The target is a bacterial PepSY domain-containing protein.

Target sequence: MPDRTTLCVGDRIRLLAVPACDLAQREREIAAGNVNPNATATVIERIIANDPIVTIERVDKFGAAWFEVEFAEADGIHYHSLTILDDESWERLDP

Starting binder sequence: SEEVEKLSPEEKKELLAEMRAILEGLIEEAREMVKHSSLEETEEILNEIESILDEYAEIAQMLGDHELMVVYYQLYDEWRSVEKRYEPRKKREQ

Modelled complex:
């Protein structure tokens, strides 16, 4: 089981999958009829399709490691700040 | 706060549900404000959202509830996305 507590700013990781919790939330929101189910799952799918390698930009006070991505959209650049979970959705890359 | 720590787990979850509704409304309002409202008004709402997000995360952490932390992560991303659109506007108007 990958352990996010070993991640530091500057570390690189590969995203392997959408975290199971985001998939489950999206499923619940779809079942409830939401028009915009879990956006995090969609962003992660897009990252994996384009370039699954991301860099840790910060570690917060709870020990969560965060990375940021940006996408060019018709109305400008859209930014997302996402975090790593303690699951098998990612792997650490060797330096 | 110390008063929040004394709440039962059920009371904490009820408080978080209220805070989530407030956050969702404020973030929606902030999305519109970053387009048109004054820098002062936009900054005020972004700071308020951040303050509530911080409290949400602290309470969710007290509960040790993974699903509530995932809600926090989503709301943080939504807030940060708006803040990132505000930052270029702040530079142009200063």
């Amino acid at each position: 089981m990958p352990d996010r507590t070993t991640l530091c700013v500057g570390d690189r990781i590969r995203l392997l999958a959408v975290p199971a919790c985001d998939l489950a939330q999206r499923e619940r929101e779809i079942a409830a009829g939401n028009v915009n189910p879990n956006a995090t799952a969609t962003v992660i799918e897009r990252i994996i399709a384009n370039d699954p390698i991301v860099t840790i930009e910060r570690v917060d006070k709870f020990g969560a490691a965060w990375f940021e991505v940006e996408f060019a959209e018709a109305d400008g650049i859209h930014y997302h700040s996402l975090t790593i979970l303690d699951d098998e959705s990612w792997e650490r890359l060797d330096p | 706060s110390e008063e929040v720590e004394k709440l039962s787990p059920e009371e904490k979850k009820e408080l978080l549900a209220e805070m989530r509704a407030i956050l969702e409304g404020l973030i929606e309002e902030a999305r519109e404000m970053v387009k048109h409202s004054s820098l002062e008004e936009t900054e005020e709402i972004l700071n308020e959202i951040e303050s509530i997000l911080d409290e949400y995360a602290e309470i969710a952490q007290m509960l040790g509830d993974h699903e509530l932390m995932v809600v926090y992560y989503q709301l943080y991303d939504e807030w940060r996305s708006v803040e990132k659109r505000y930052e270029p506007r702040k530079k142009r108007e200063q």

All structures and effects on binding described here are computed, and none has been tested by experiment.

## Mutant 1

The first mutation changes the binder's V to L at position 70, in helix 4, where valine packs against target C21. The model says this strengthens the interface. Leucine keeps C21 and also reaches target Q25 and L85, so its extra length probably fills space that valine leaves open. Although binder R85 loses its salt bridge to target D75, this mutant becomes the parent, the best design so far, on which later mutations are made.

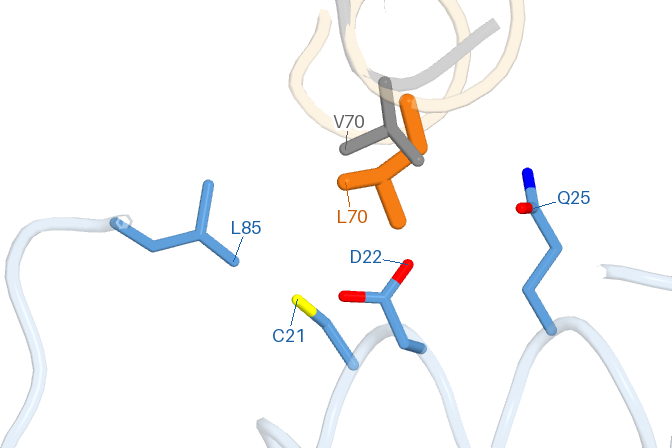
V to L at position 70 beside target C21, Q25 and L85, with the old side chain gray, the new one orange and the target's residues blue. Throughout, dashed lines are the polar contacts of just the one model drawn; a bond that most other predictions lack is treated as absent in the text.

## Mutant 2

This mutant combines D to N at position 54, E to L at 67 and Y to L at 73. D54 grazes target K61, E67 forms a salt bridge with target R28, and Y73 rests on target W66, T83 and L85. Carrying these mutations, the binder is predicted to interact far more weakly than the parent. No reliable bound structure emerges, so the cause cannot be located.

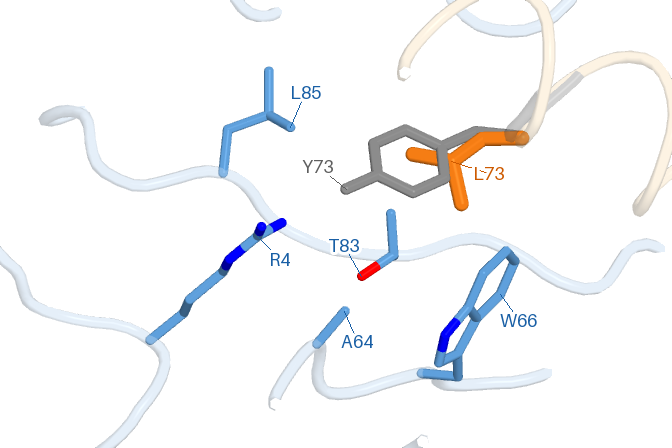
Y to L at position 73, overlaid on the parent's pose near target W66, T83 and L85.

## Mutant 3

Y to L at position 73 is now paired with K to E at 84. Besides Y73's packing, this involves K84, which pairs with target E68 and lies against target Y79. The computed outcome is a large loss of binding, with no dependable pose. A glutamate facing E68 could be repelled, but that effect is not separated from the change at 73.

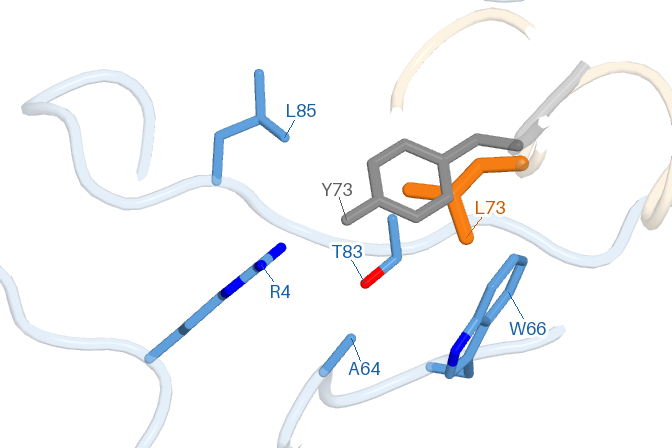
Y to L at position 73, placed on the parent's pose among target R4, W66 and T83.

## Mutant 4

E to R at position 67, the partner of target R28, accompanies Y to F at 73, the ring on target W66. Under these mutations, predicted affinity drops steeply, and the binder's placement is uncertain. Arginine would bring like charge toward R28 and phenylalanine lacks tyrosine's hydroxyl; either might contribute.

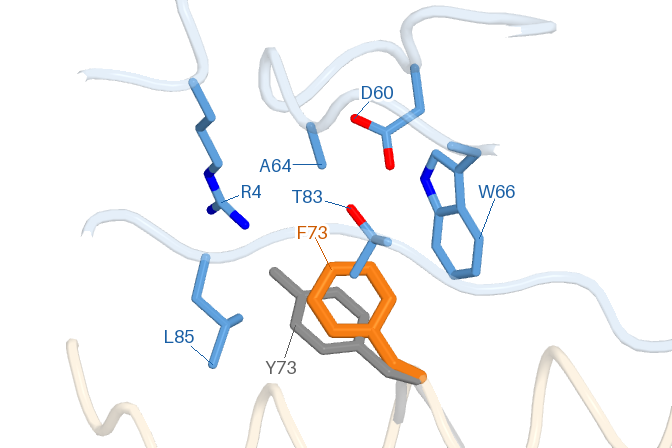
Y to F at position 73, superimposed on the parent's pose near target R4, W66 and T83.

## Mutant 5

L to N at position 70 replaces the side chain covering target C21, Q25 and L85. It likely disfavors complex formation. Asparagine only brushes these residues, and the packing of binder H66 on target C21 also goes. The patch appears to prefer a hydrocarbon surface to a polar amide.

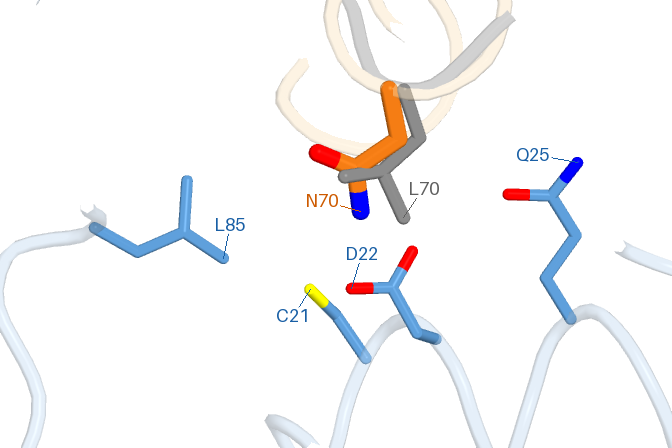
L to N at position 70 beside target C21, D22, Q25 and L85.

## Mutant 6

Q to N at position 74 comes with K to F at 84. Q74 hydrogen-bonds to target Q25 and N38, while K84 contacts target E68 and Y79. The model leaves the interface about as strong as before. N74 bonds to target T40 instead, and F84 packs on target E70, I77 and Y79. This packing may offset the salt bridges to E68 lost from binder positions 80 and 84. The parent is retained.

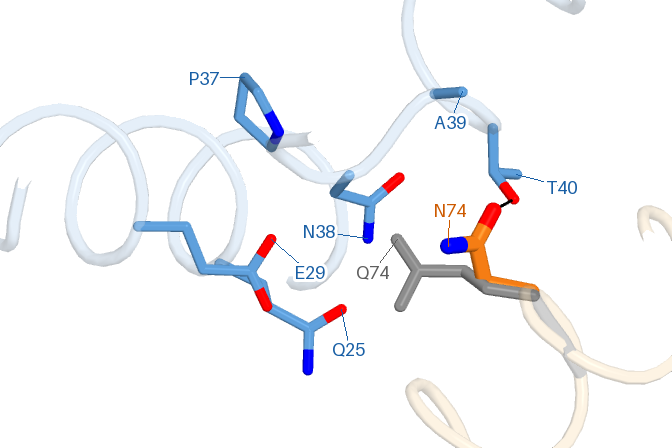
Q to N at position 74 near target Q25, N38 and T40.

## Mutant 7

D to H at position 77 alters a helix 4 residue that fits against a target strand, hydrogen-bonding to H80 and the backbone of S81. With histidine, the modeled interaction is weaker than the parent's. The ring bonds to target T40 and H80 but gives up the backbone bond, and binder E67 loses target R28. A bulkier group apparently cannot reproduce aspartate's fit.

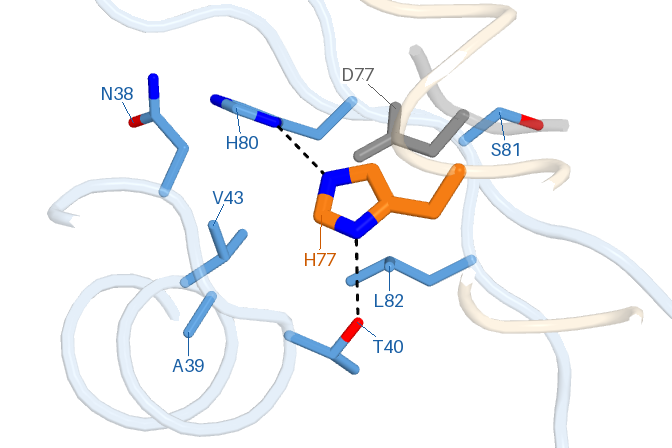
D to H at position 77 beside target T40, H80, S81 and L82.

## Mutant 8

D to L at position 77 replaces the same partner of target H80 and S81. The predicted result is a severe loss of binding, with no credible pose. Leucine resembles aspartate in shape, but its side chain cannot hydrogen-bond, which suggests that polarity matters here.

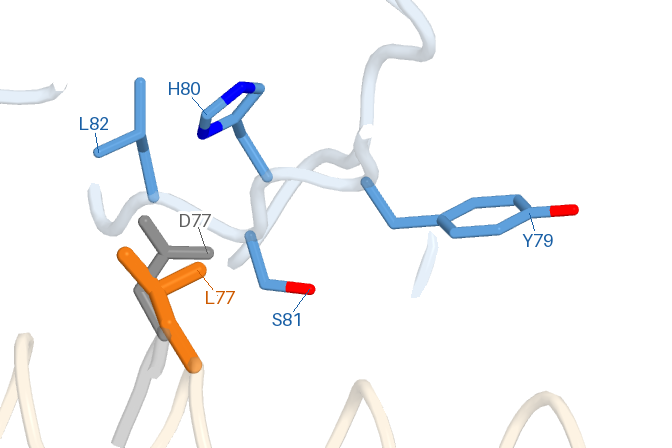
D to L at position 77 near target H80, S81 and L82.

## Mutant 9

The mutations are A to G at position 57, E to Q at 67 and Q to D at 74. The old residues touch target F62, R28, and Q25 and N38, respectively. Under this combination, computed affinity falls sharply. G57 and Q67 scarcely reach their partners, and D74 turns to target T40. Lost packing, a lost charge pair and glycine's poor helix propensity could all play a part.

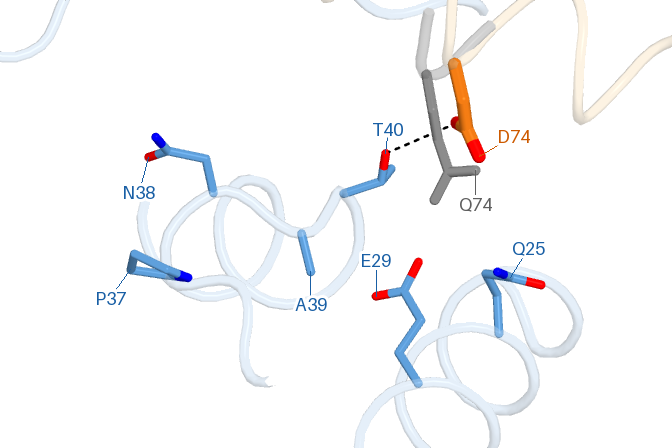
Q to D at position 74 among target Q25, E29, N38 and T40.

## Mutant 10

A to P at position 57 joins E to L at 67 and Y to R at 73, residues that meet target F62, R28 and W66, respectively. The set is expected to strongly disfavor complex formation, and no trustworthy pose is found. Proline may disrupt helix 3, though the lost salt bridge or a charge on a packing surface could matter as much.

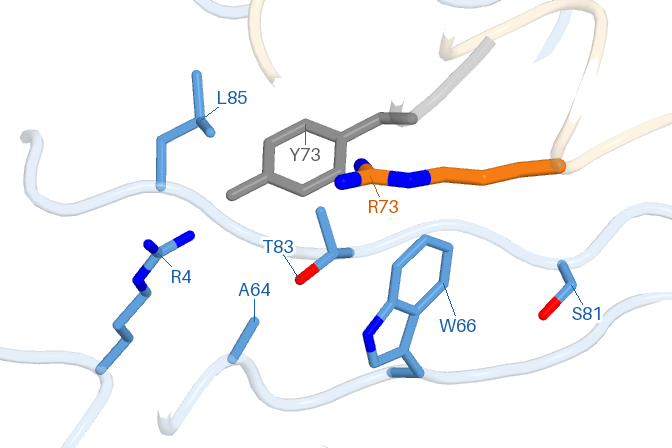
Y to R at position 73, laid onto the parent's pose near target R4, W66 and L85.

## Mutant 11

Here the mutations are D to E at position 54, L to T at 70 and Y to F at 72. D54 and Y72 lightly touch target K61 and W66, while L70 covers target C21, Q25 and L85. The model says the interface weakens greatly, and offers no firm pose. The shorter, more polar threonine is a plausible cause, given mutant 5, but is not tested alone.

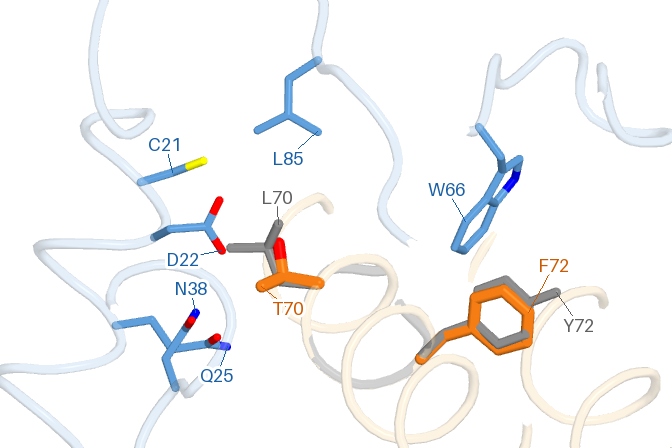
L to T at position 70 and Y to F at 72, overlaid on the parent's pose near target C21, Q25 and W66.

## Mutant 12

D to V at position 77 again replaces the side chain bonded to target H80 and S81. Carrying valine, the binder forms a weaker predicted interaction than the parent. The pose shifts: V77 packs on target T40, W66 and L82, and binder E58 loses its salt bridge to target K61. Aspartate's hydrogen bonds probably help hold the helix in register.

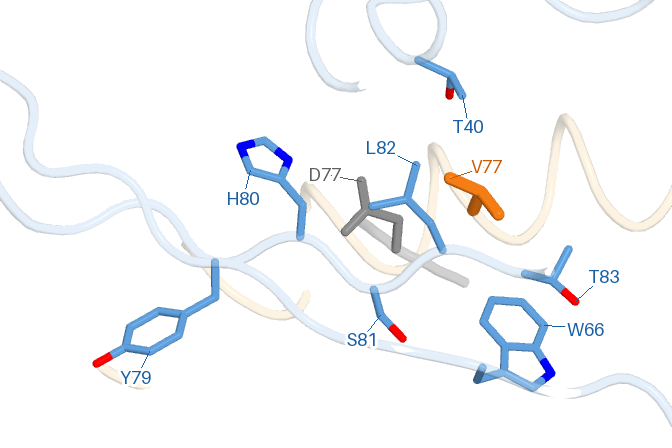
D to V at position 77 among target T40, W66, H80 and L82.

## Mutant 13

H to M at position 66 is paired with E to D at 67. H66 packs on target C21 and L85, and E67 pairs with target R28. The predicted outcome is a gain in binding. M66 stays on C21, while D67 keeps the salt bridge and adds a backbone hydrogen bond with target Q25. The shorter acid may seat the helix more snugly, or methionine may suit the nonpolar cysteine. Both mutations pass into the new parent.

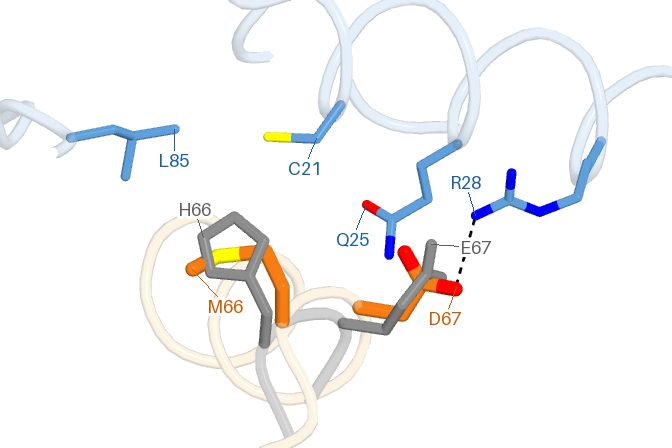
H to M at position 66 and E to D at 67 beside target C21, Q25 and R28.

## Mutant 14

R to F at position 20, in helix 2, joins A to G at 57 and Q to D at 74. R20 skims target E29 and N34, A57 packs on target F62, and Q74 on target N38. Under these mutations, modeled affinity declines steeply. F20 finds no stable partner, G57 hardly touches F62, and D74 bonds to target T40 but sits near the like charge of E29. The changes at 57 and 74 are shared with mutant 9, making both suspect.

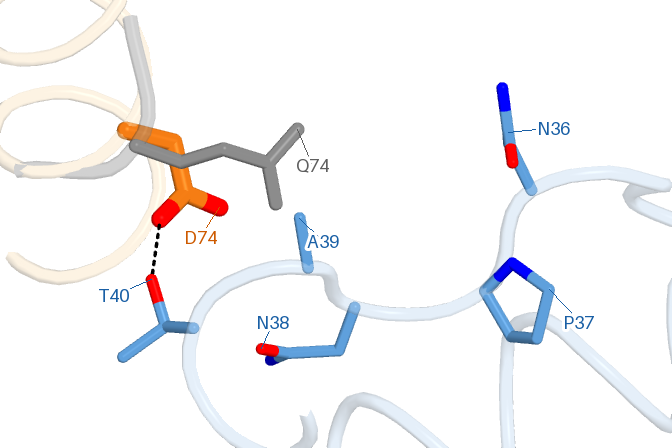
Q to D at position 74 near target N38, A39 and T40.

## Mutant 15

This mutant has D to L at position 67, D to S at 77 and R to Y at 85. D67 contacts target Q25 and R28, D77 contacts target H80 and S81, and R85 has no lasting partner. Together they likely disfavor complex formation by a wide margin. L67 forfeits the salt bridge, S77 keeps only the bond to target S81's backbone, and Y85 merely grazes target I77 and Y79. Losing both acids is a reasonable explanation.

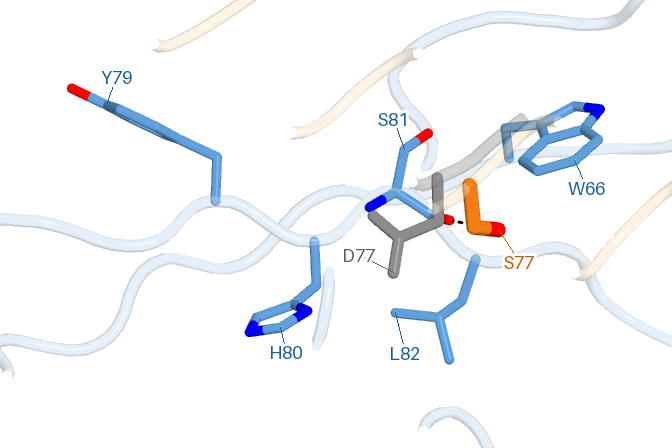
D to S at position 77 beside target H80, S81 and L82.

## Mutant 16

L to I at position 70 accompanies V to I at 71. L70 now lies on target C21, D22 and Q25, and V71 just reaches Q25. The model says the interface holds at about the same strength. I70 covers that patch plus target L85, while I71 stays peripheral. Either leucine isomer seems to serve at 70, and the parent is unchanged.

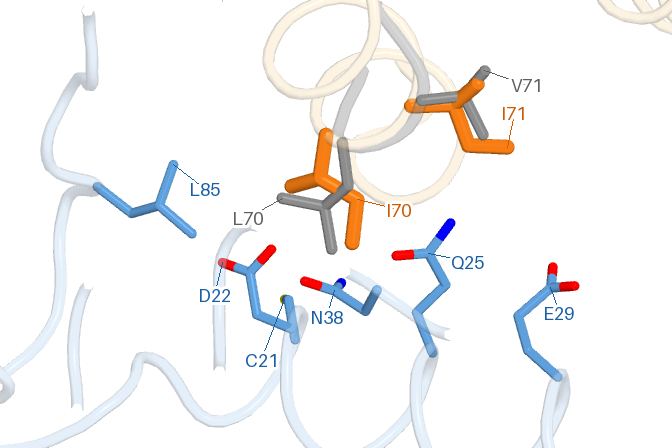
L to I at position 70 and V to I at 71 near target C21, D22, Q25 and L85.

## Mutant 17

The mutations are Q to H at position 61, M to Y at 69 and Y to I at 73. Q61 packs on target F62, M69 has no consistent contact, and Y73 sits on target W66 and T83. Carrying them, the binder is predicted to interact more strongly than the parent. H61 and I73 preserve the old packing, while Y69 hydrogen-bonds to target R4 and packs on target L85. Binder Y72 also settles against W66.

Earlier mutants altered at 73 all fare badly in the predictions, but each carries other mutations, and this one shows that tyrosine there is replaceable. Y69 may take over part of its role, though no mutation is isolated. All three enter the parent.

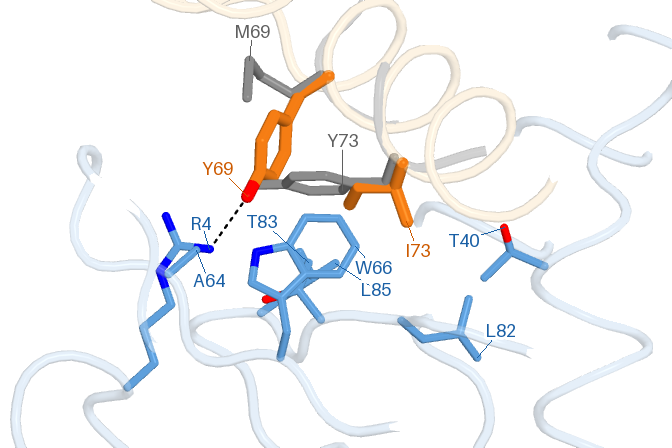
M to Y at position 69 and Y to I at 73 among target R4, W66, T83 and L85.

## Mutant 18

L to R at position 70 replaces the leucine on target C21, D22 and Q25. The computed outcome is a large loss of binding. Arginine gains a salt bridge to D22 and a hydrogen bond to target T83, but leaves Q25, and neighboring binder contacts with target Q25, L82 and L85 disappear. The new bonds probably cannot repay the cost of fitting a long, charged group into this patch.

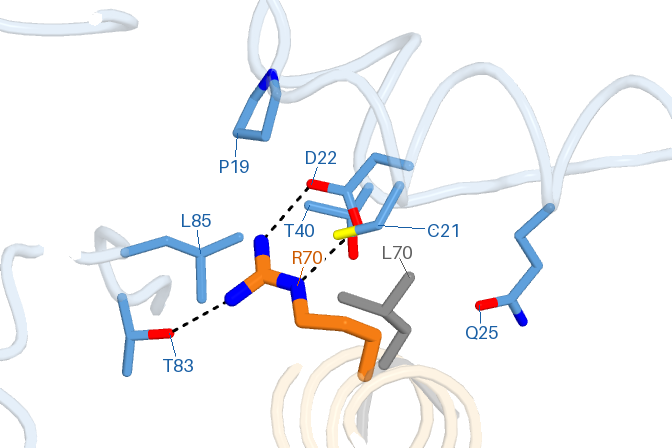
R in place of L at position 70 near target C21, D22, Q25 and T83.

## Mutant 19

S to A at position 37, in a loop, comes with E to K at 50, in helix 3. Neither residue has a steady target contact. Under these mutations, predicted affinity barely moves. The new side chains also stay clear of the target, which presumably explains the tolerance, and the parent is kept.

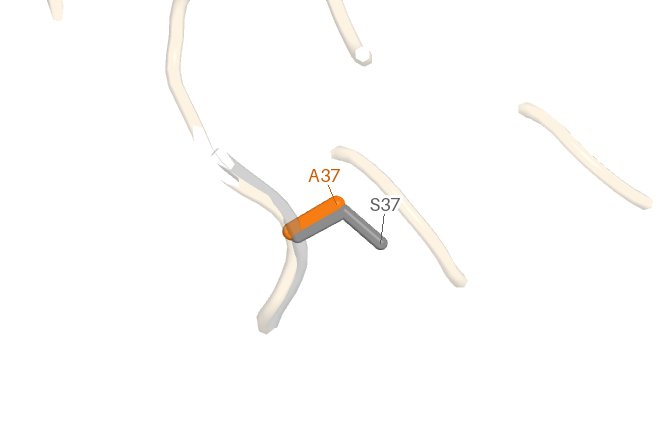
S to A at position 37, with no target residue close enough to draw.

## What the target wants

The best design is mutant 17, with a confidently modeled interface and far better predicted binding than the start. It carries Q to H at position 61, H to M at 66, E to D at 67, M to Y at 69, V to L at 70 and Y to I at 73.

Final binder sequence: SEEVEKLSPEEKKELLAEMRAILEGLIEEAREMVKHSSLEETEEILNEIESILDEYAEIAHMLGDMDLYLVYIQLYDEWRSVEKRYEPRKKREQ

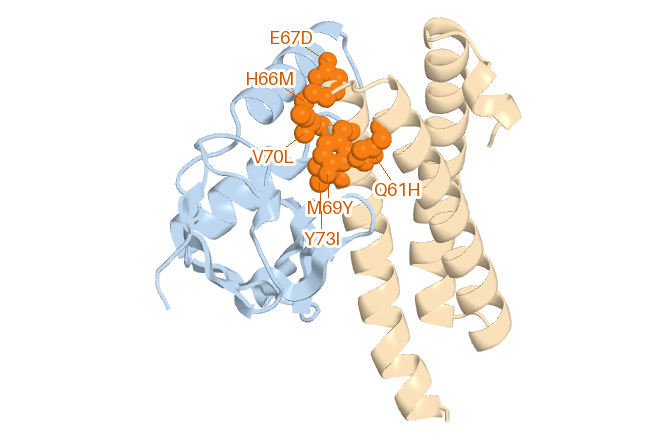
The final complex, with the target pale blue, the binder pale orange and side chains that differ from the start as orange spheres.

The predictions favor an interface carried by binder helix 4. Position 70 needs a medium-sized aliphatic side chain, leucine or isoleucine, against target C21 and Q25. Position 77 does best with aspartate, bonded to target H80 and the S81 backbone, and position 67 appears to want an acid facing target R28. Binder Y69, Y72, I73 and Y76 supply aromatic and aliphatic packing across target W66, T83 and L85, with tyrosine hydrogen bonds to target R4 and R58. In helix 3, A57, E58 and H61 rest on target F62. Binder R80 and K84 pair with target E68, although phenylalanine at 84 is tolerated alongside asparagine at 74.

The predictions argue against polar or charged residues at 70 and against histidine or aliphatic residues at 77. Less certainly, because these changes occur only in combinations, they also disfavor removing the acid at 67, glycine or proline at 57, and aspartate at 74.